Side-chain replacements at the interface of a nanobody with an immunoglobulin V-set domain

The nanobody covered a surface of β-strands and adjoining loops, rich in hydrophobic side chains, on an immunoglobulin V-set domain-containing protein from Catarrhini. All structures and outcomes described here were computed predictions, and real binding may differ.

Target sequence: MGPLSASLLIFWNSPTTAQVTIEAQPTKVSEGKDVLLLVHNLPKNIAGYIWYKGQIMDLQHYITAYTTDTEMILFGPAYSGRETVYSNASLLIQSVTKNDTGSYTIQIIKRGHRTEGVTGHYTLY

Starting nanobody sequence: EVQLVESGGGLVQAGGSLRLSCAASGFTFSDDNFGWYRQAPGKQRVVVASIWNSGRQLYPDSVKGRFTISRDNAKNTVYLQMNSLKPEDTAVYYCAKVYIDPLRDPHWGQGTQVTVSS

Here is the predicted structure of the unmutated complex.
Amino acid sequence: MGPLSASLLIFWNSPTTAQVTIEAQPTKVSEGKDVLLLVHNLPKNIAGYIWYKGQIMDLQHYITAYTTDTEMILFGPAYSGRETVYSNASLLIQSVTKNDTGSYTIQIIKRGHRTEGVTGHYTLY
Amino acid sequence: EVQLVESGGGLVQAGGSLRLSCAASGFTFSDDNFGWYRQAPGKQRVVVASIWNSGRQLYPDSVKGRFTISRDNAKNTVYLQMNSLKPEDTAVYYCAKVYIDPLRDPHWGQGTQVTVSS
Repeated sequence: MGPLSASLLIFWNSPTTAQVTIEAQPTKVSEGKDVLLLVHNLPKNIAGYIWYKGQIMDLQHYITAYTTDTEMILFGPAYSGRETVYSNASLLIQSVTKNDTGSYTIQIIKRGHRTEGVTGHYTLY
Repeated sequence: EVQLVESGGGLVQAGGSLRLSCAASGFTFSDDNFGWYRQAPGKQRVVVASIWNSGRQLYPDSVKGRFTISRDNAKNTVYLQMNSLKPEDTAVYYCAKVYIDPLRDPHWGQGTQVTVSS
């Protein structure tokens, strides 16, 4: 945790009751088509969103992030070139391939609570 | 103390090329990550290239193969080579010193205008 907590990874302790829901549009996506992962029930006072491939929220699975104060999009180590995160937390995945299937996790960071957040999970088939 | 100064913007015909430069000072350049961002009027500022201190480069597919980010640690300069420019590439382009931790505040340059005419 030491060097990673200081420079490379963002960790948080999830509240046991706080969840958001994720809806895919379209609900079923064909290879080569786009899918938009919409996030519902967003909390107030958001500092940023971090999207991960899989269920593990660490640097190796970090795809892309959006920070509200700077309105920045950042790329993480798992970024494929085809993902875009929006200010409403949604994640666009363009030209879906078989490698895009599997779980996706969003971590939502509230202002003043950088080690605390709200999560959502979705499995793309 | 961190300063980032962009240059090289201008007007170019579609299909043309531009090379943007970002001169950096006030920090140890070789340890840091950088990005090029662009913002069209009324739109969100978006990343078009990132380069890590390791030299790893990341691009959205929309510019992959047309844009190349590079760094020259001896000159403390980051570059964006933009080829095959399209009218939709018209924007103000910003250099940024960024961190892999997305919650750390970046440093921005003041931007340089790129206009691609058809």

Residues were numbered sequentially along each chain, without an antibody numbering scheme. Initially, the binder's framework lay against target Met72, Ile73, Phe75 and Gly81, and CDR2 covered target Phe75 to Pro77. CDR3 reached target residues including Ile50, Leu59, Tyr62 and Ile109. Each candidate was compared with the parent sequence from which it was made, the best design at that point.

1. Ile100Leu altered a CDR3 residue that rested on target Leu59 and Pro77. The prediction was essentially unchanged, and the parent sequence was retained. Leucine kept only the Pro77 contact, suggesting that a similarly sized hydrophobic residue could serve here without packing against Leu59.

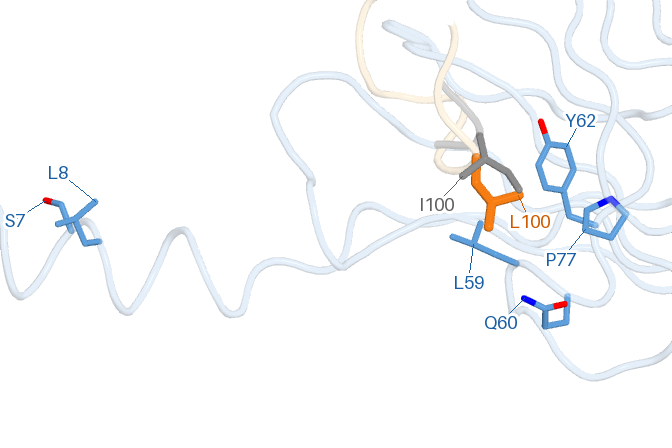
Ile100Leu near target Leu59, Tyr62 and Pro77, with the old side chain in gray, the new one in orange and target residues in blue. Only one of the repeated predictions is pictured each time, with dashes for its possible hydrogen bonds; the text follows the consensus of the predictions, so the two can differ.

2. Arg56Trp was combined with Pro106Tyr. In CDR2, Arg56 lay against target Pro77 and hydrogen-bonded to its backbone, while Pro106 in CDR3 touched target Thr70 and Met72. A large predicted loss followed, and neither replacement was kept. The binder could not be placed reliably, so its new contacts were unknown. Either bulky ring may have been hard to accommodate, but their effects were not separated.

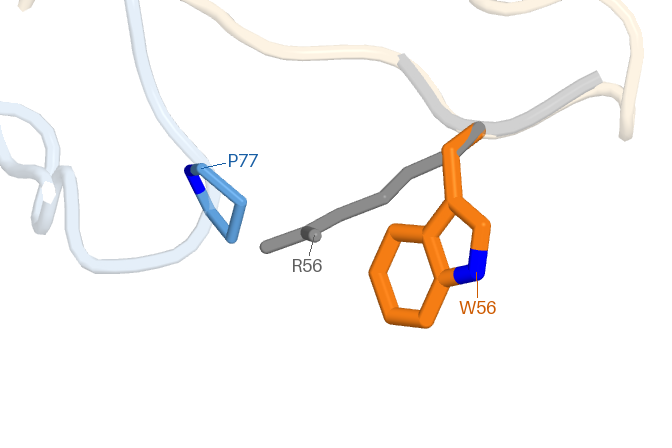
Arg56Trp beside target Pro77, with the candidate superimposed on the pose of the parent sequence.

3. Val98Met and Pro102Tyr changed two CDR3 residues, the valine contacting target Met72 and the proline sitting among target Ile50, Tyr62 and Ala65. The pair was rejected with a large predicted loss. No dependable binding arrangement emerged. Crowding by the larger side chains, or removal of proline's restraint on the loop, could have been responsible.

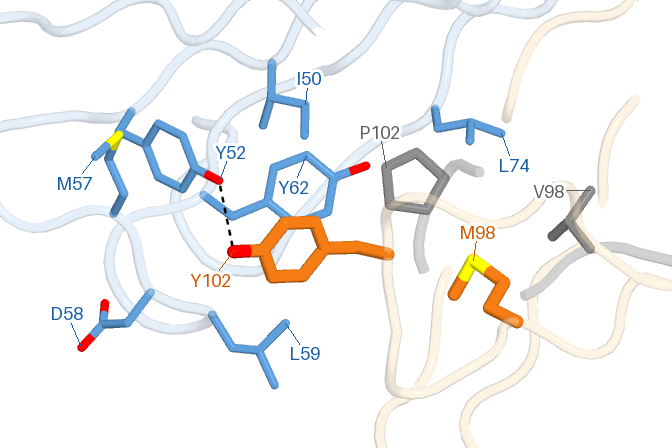
Val98Met and Pro102Tyr, with target residues including Ile50, Tyr62 and Leu74.

4. Trp52Leu replaced a CDR2 ring that covered target Gly76 and Pro77. It brought a predicted gain and entered the parent sequence. Leu52 retained the Pro77 contact, binder Ser50 now met target Phe75, and binder Lys64 hydrogen-bonded to the backbone of target Ser80, although binder Ile100 left Pro77. The smaller side chain may have let neighboring residues settle against this target loop.

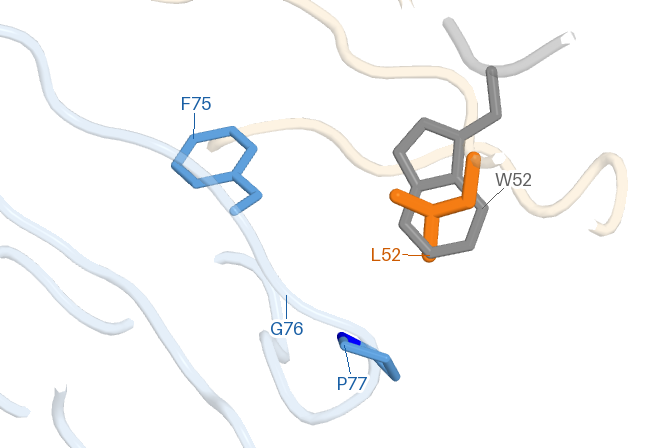
Trp52Leu beside target Phe75, Gly76 and Pro77.

5. Leu52Trp was paired with Ile100Thr, at positions that touched target Pro77 and Leu59, respectively. The result was a predicted loss, so the parent sequence stood. Tryptophan again covered target Gly76 and Pro77, and threonine still reached Leu59. Reversing the preceding replacement could have accounted for the loss, leaving the effect of the more polar threonine uncertain.

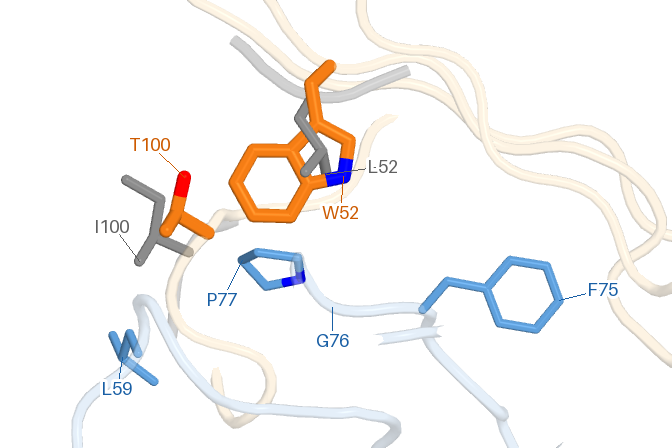
Leu52Trp and Ile100Thr, with target Leu59, Phe75, Gly76 and Pro77.

6. Leu58Gly removed a CDR2 side chain that leaned on target Phe75. This candidate showed a predicted loss and was set aside. Glycine only grazed target Phe75 and Tyr79, and binder Pro102 lost contact with target Ala65. New backbone hydrogen bonds, from binder Tyr59 to target Tyr79 and binder Ile100 to target Tyr62, apparently did not make up for the missing hydrophobic packing.

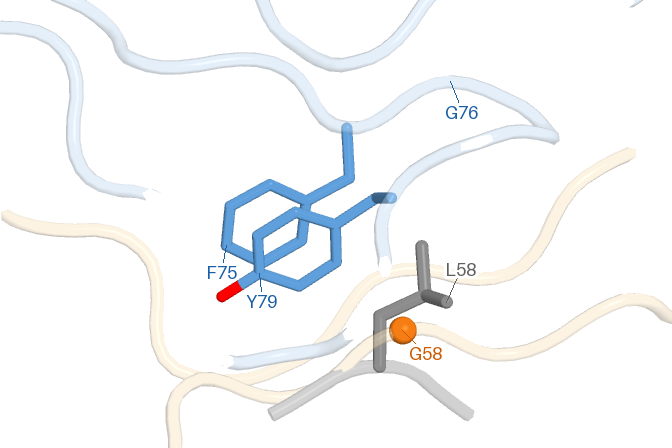
Leu58Gly near target Phe75, Gly76 and Tyr79.

7. Leu52Val shortened the CDR2 side chain resting on target Pro77. The predicted loss was large, and leucine stayed. The binder's position was too uncertain for contacts to explain the result. Given that tryptophan had also fared worse than leucine, the site seemed to prefer an intermediate size, with β-branched valine perhaps too short or awkwardly shaped.

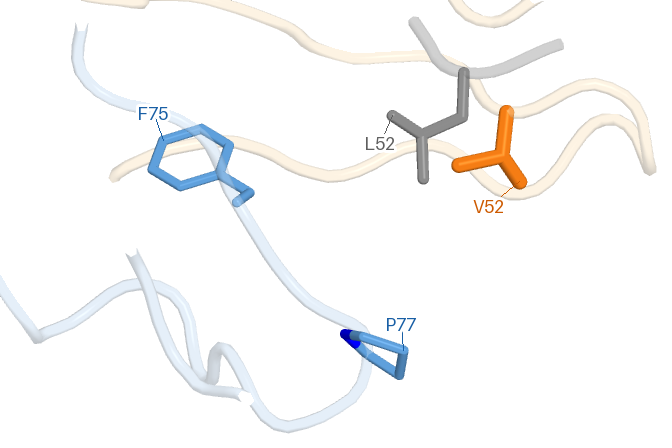
Leu52Val beside target Phe75 and Pro77.

8. Ile100Tyr introduced an aromatic ring where isoleucine touched target Leu59. A predicted gain made this candidate the parent sequence. Tyr100 packed against both target Leu59 and Tyr62, and its backbone hydrogen-bonded to Tyr62. Nearby, binder Pro102 exchanged target Ala65 for Thr67. The fuller engagement of Tyr62 probably helped, although a backbone bond would not require tyrosine itself.

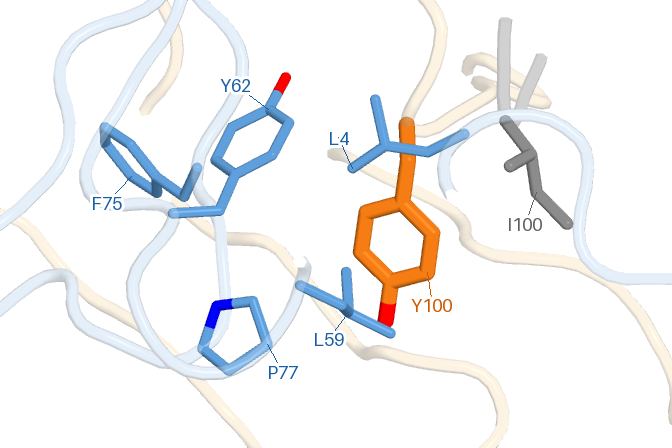
Ile100Tyr among target residues including Leu59, Tyr62 and Pro77.

9. Asp32Ser removed a negative charge from a CDR1 position with no persistent target contact. Neither a gain nor a loss was predicted, and the parent sequence kept aspartate. Serine likewise made no lasting contact, while binder Pro102 returned from target Thr67 to Ala65. Distance from the target probably explained the tolerance.

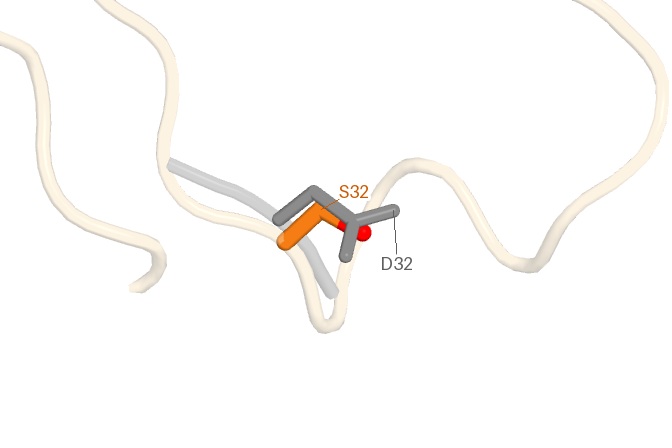
Asp32Ser, with no target residue close enough to be drawn.

10. Val98Asp and Tyr99Pro altered adjacent CDR3 residues. Val98 by then lay against target Leu74, which Tyr99 only brushed. Together they produced a large predicted loss and were discarded. Neither new residue held a contact, and binder Tyr37 lost its hydrogen bond to the backbone of target Ile73. A charge beside a hydrophobic patch, a backbone distorted by proline, or both may have disturbed this region.

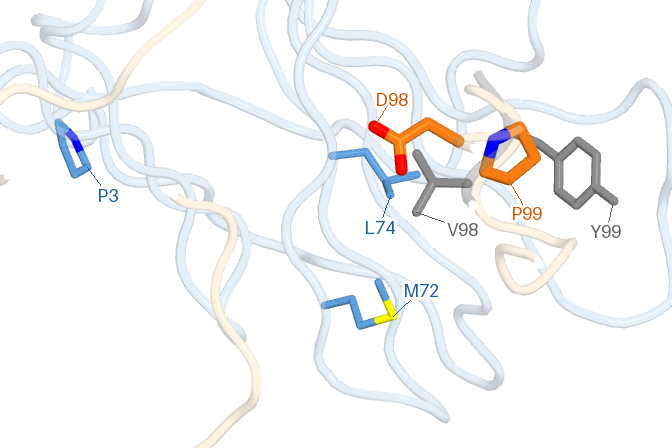
Val98Asp and Tyr99Pro near target Pro3, Met72 and Leu74.

11. Arg104Trp exchanged a charged CDR3 residue, which had no stable contact with the target, for an aromatic one. The candidate was dropped after a large predicted loss. Tryptophan found no steady partner either, but the binder shifted and its Lys64 lost the bond to target Ser80. Local contacts did not explain this, though an indirect effect on CDR3 shape was possible.

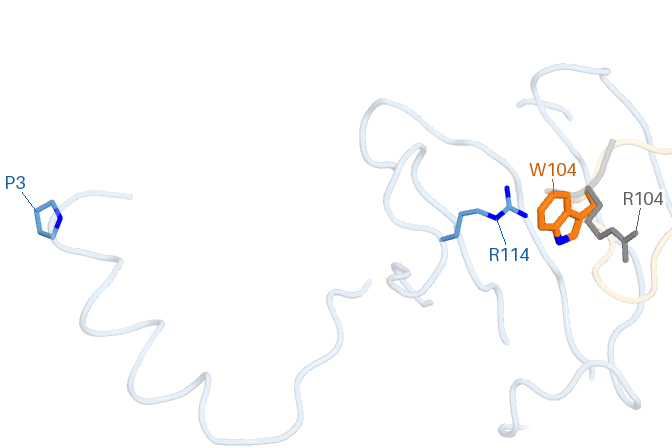
Arg104Trp with target Pro3 and Arg114.

12. Arg56Lys and Tyr59Ser were made together in CDR2. Arg56 contacted target Pro77 and bonded to its backbone, whereas binder Tyr59 skimmed target Tyr79 and Gly81. Both were carried forward on a predicted gain. Lysine preserved the hydrogen bond, and serine touched the target only lightly. Binder Leu58 gained packing against target Tyr79, while the bond from binder Lys64 to target Ser80 disappeared. Better seating of Leu58 was a plausible cause, but neither replacement could be credited alone.

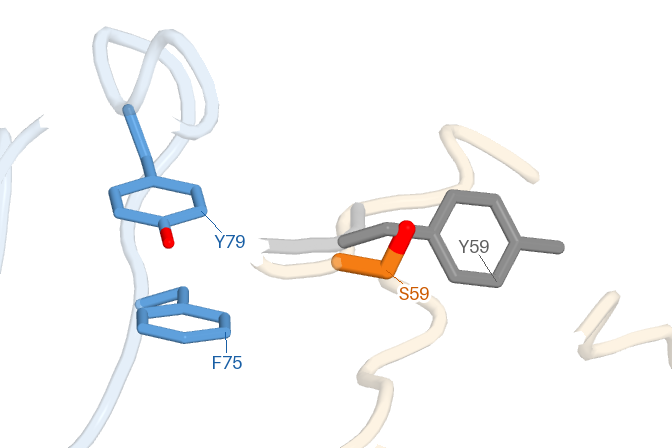
Tyr59Ser beside target Phe75 and Tyr79.

13. Leu58Gly was combined with Tyr100Arg. Leu58 spanned target Phe75 and Tyr79, and Tyr100 engaged target Leu59 and Tyr62. The outcome, a large predicted loss, left the parent sequence in place. Both new residues made only glancing contacts, and the binder moved, separating its Asp61 from target Gly81. Added contacts from binder Lys56 and Pro102 did not compensate. Weakening two hydrophobic anchors at once probably unsettled the interface, although arginine's share was not isolated.

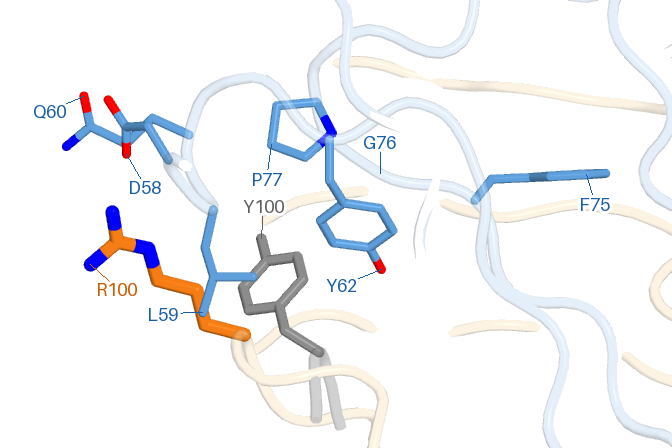
Tyr100Arg among target residues including Leu59, Gln60 and Tyr62.

14. Asp32Ser was paired with Tyr100Leu. Asp32 had no regular partner, while Tyr100 lay against target Leu59 and Tyr62 and bonded to the latter through its backbone. This combination gave a predicted gain and became the parent sequence. Leu100 kept both interactions with Tyr62 but gave up Leu59, and Ser32 remained unengaged. The contacts offered no clear reason for the gain. Ser32 and Leu100 had each been neutral in earlier backgrounds, the latter relative to isoleucine, so the benefit may have depended on their pairing or on intervening replacements.

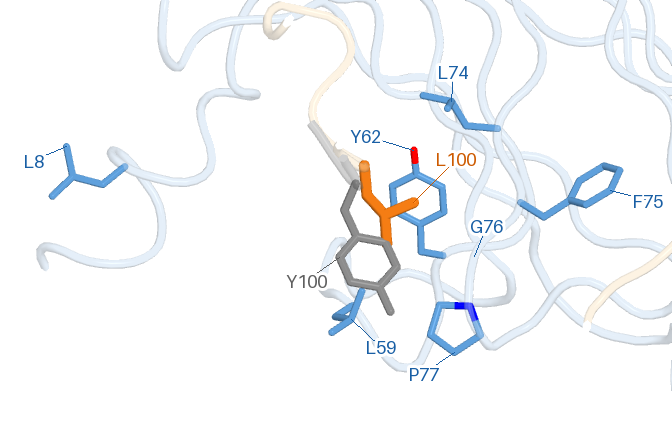
Tyr100Leu with target residues including Leu59, Tyr62 and Leu74.

15. Ser59Tyr and Val98Leu enlarged two binder residues. Ser59 lightly touched target Phe75, Tyr79 and Gly81, and Val98 sat against target Leu74. A loss was predicted, and neither was adopted. Tyr59 remained peripheral, and Leu98 scarcely met Leu74. Binder Pro102 gained contacts, but binder Leu58 and Asp61 lost packing against target Tyr79 and Gly81, respectively, and binder Leu100 lost its bond to target Tyr62. Extra bulk at either position may have displaced these residues.

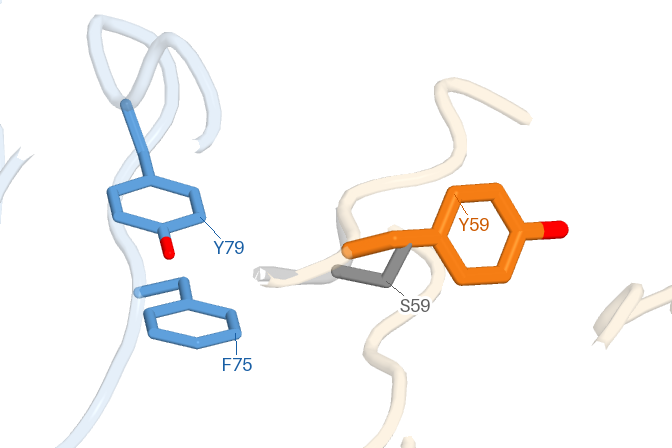
Ser59Tyr beside target Phe75 and Tyr79.

Candidate 14 was the best design overall, with a large predicted gain over the start and a confidently modelled interface. It differed from the starting sequence by Asp32Ser, Trp52Leu, Arg56Lys, Tyr59Ser and Ile100Leu.

Final nanobody sequence: EVQLVESGGGLVQAGGSLRLSCAASGFTFSDSNFGWYRQAPGKQRVVVASILNSGKQLSPDSVKGRFTISRDNAKNTVYLQMNSLKPEDTAVYYCAKVYLDPLRDPHWGQGTQVTVSS

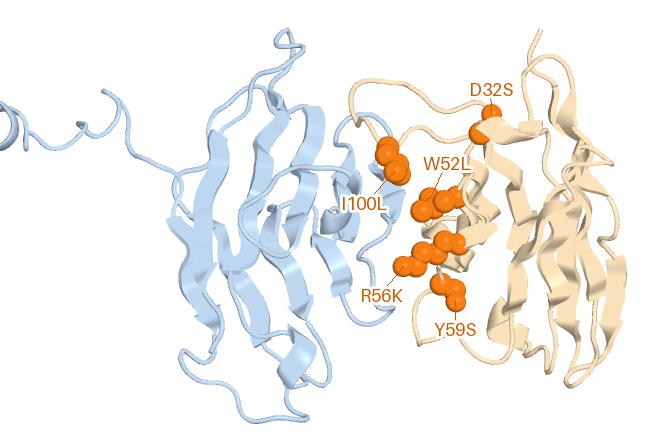
The final complex, with the target in pale blue, the binder in pale orange and side chains that differ from the start as orange spheres.

Taken together, the predictions favored moderately sized hydrophobic side chains, supported by hydrogen bonds involving the backbone. In CDR2, this meant leucine at position 52 against target Pro77, leucine at 58 across target Phe75 and Tyr79, and a long hydrogen-bond donor at 56, best seen as lysine alongside serine at 59. In CDR3, the favored arrangement placed compact Val98 on target Leu74, Pro102 on target Ile50, and leucine or tyrosine at 100 against target Tyr62. Binder Tyr37, Pro106 and Trp108 surrounded target Met72, binder Val47 and Pro60 covered target Phe75, and binder Tyr37 and Asp61 bonded to the target backbone, although these framework residues were never varied.

The predictions disfavored valine or tryptophan at binder position 52, glycine at 58 and tryptophan at 104, even though that last position had no steady target contact. On the less certain evidence of paired replacements, they also argued against charge at 98 or 100, added bulk at 98, tryptophan at 56, proline at 99, and tyrosine in place of the prolines at 102 and 106.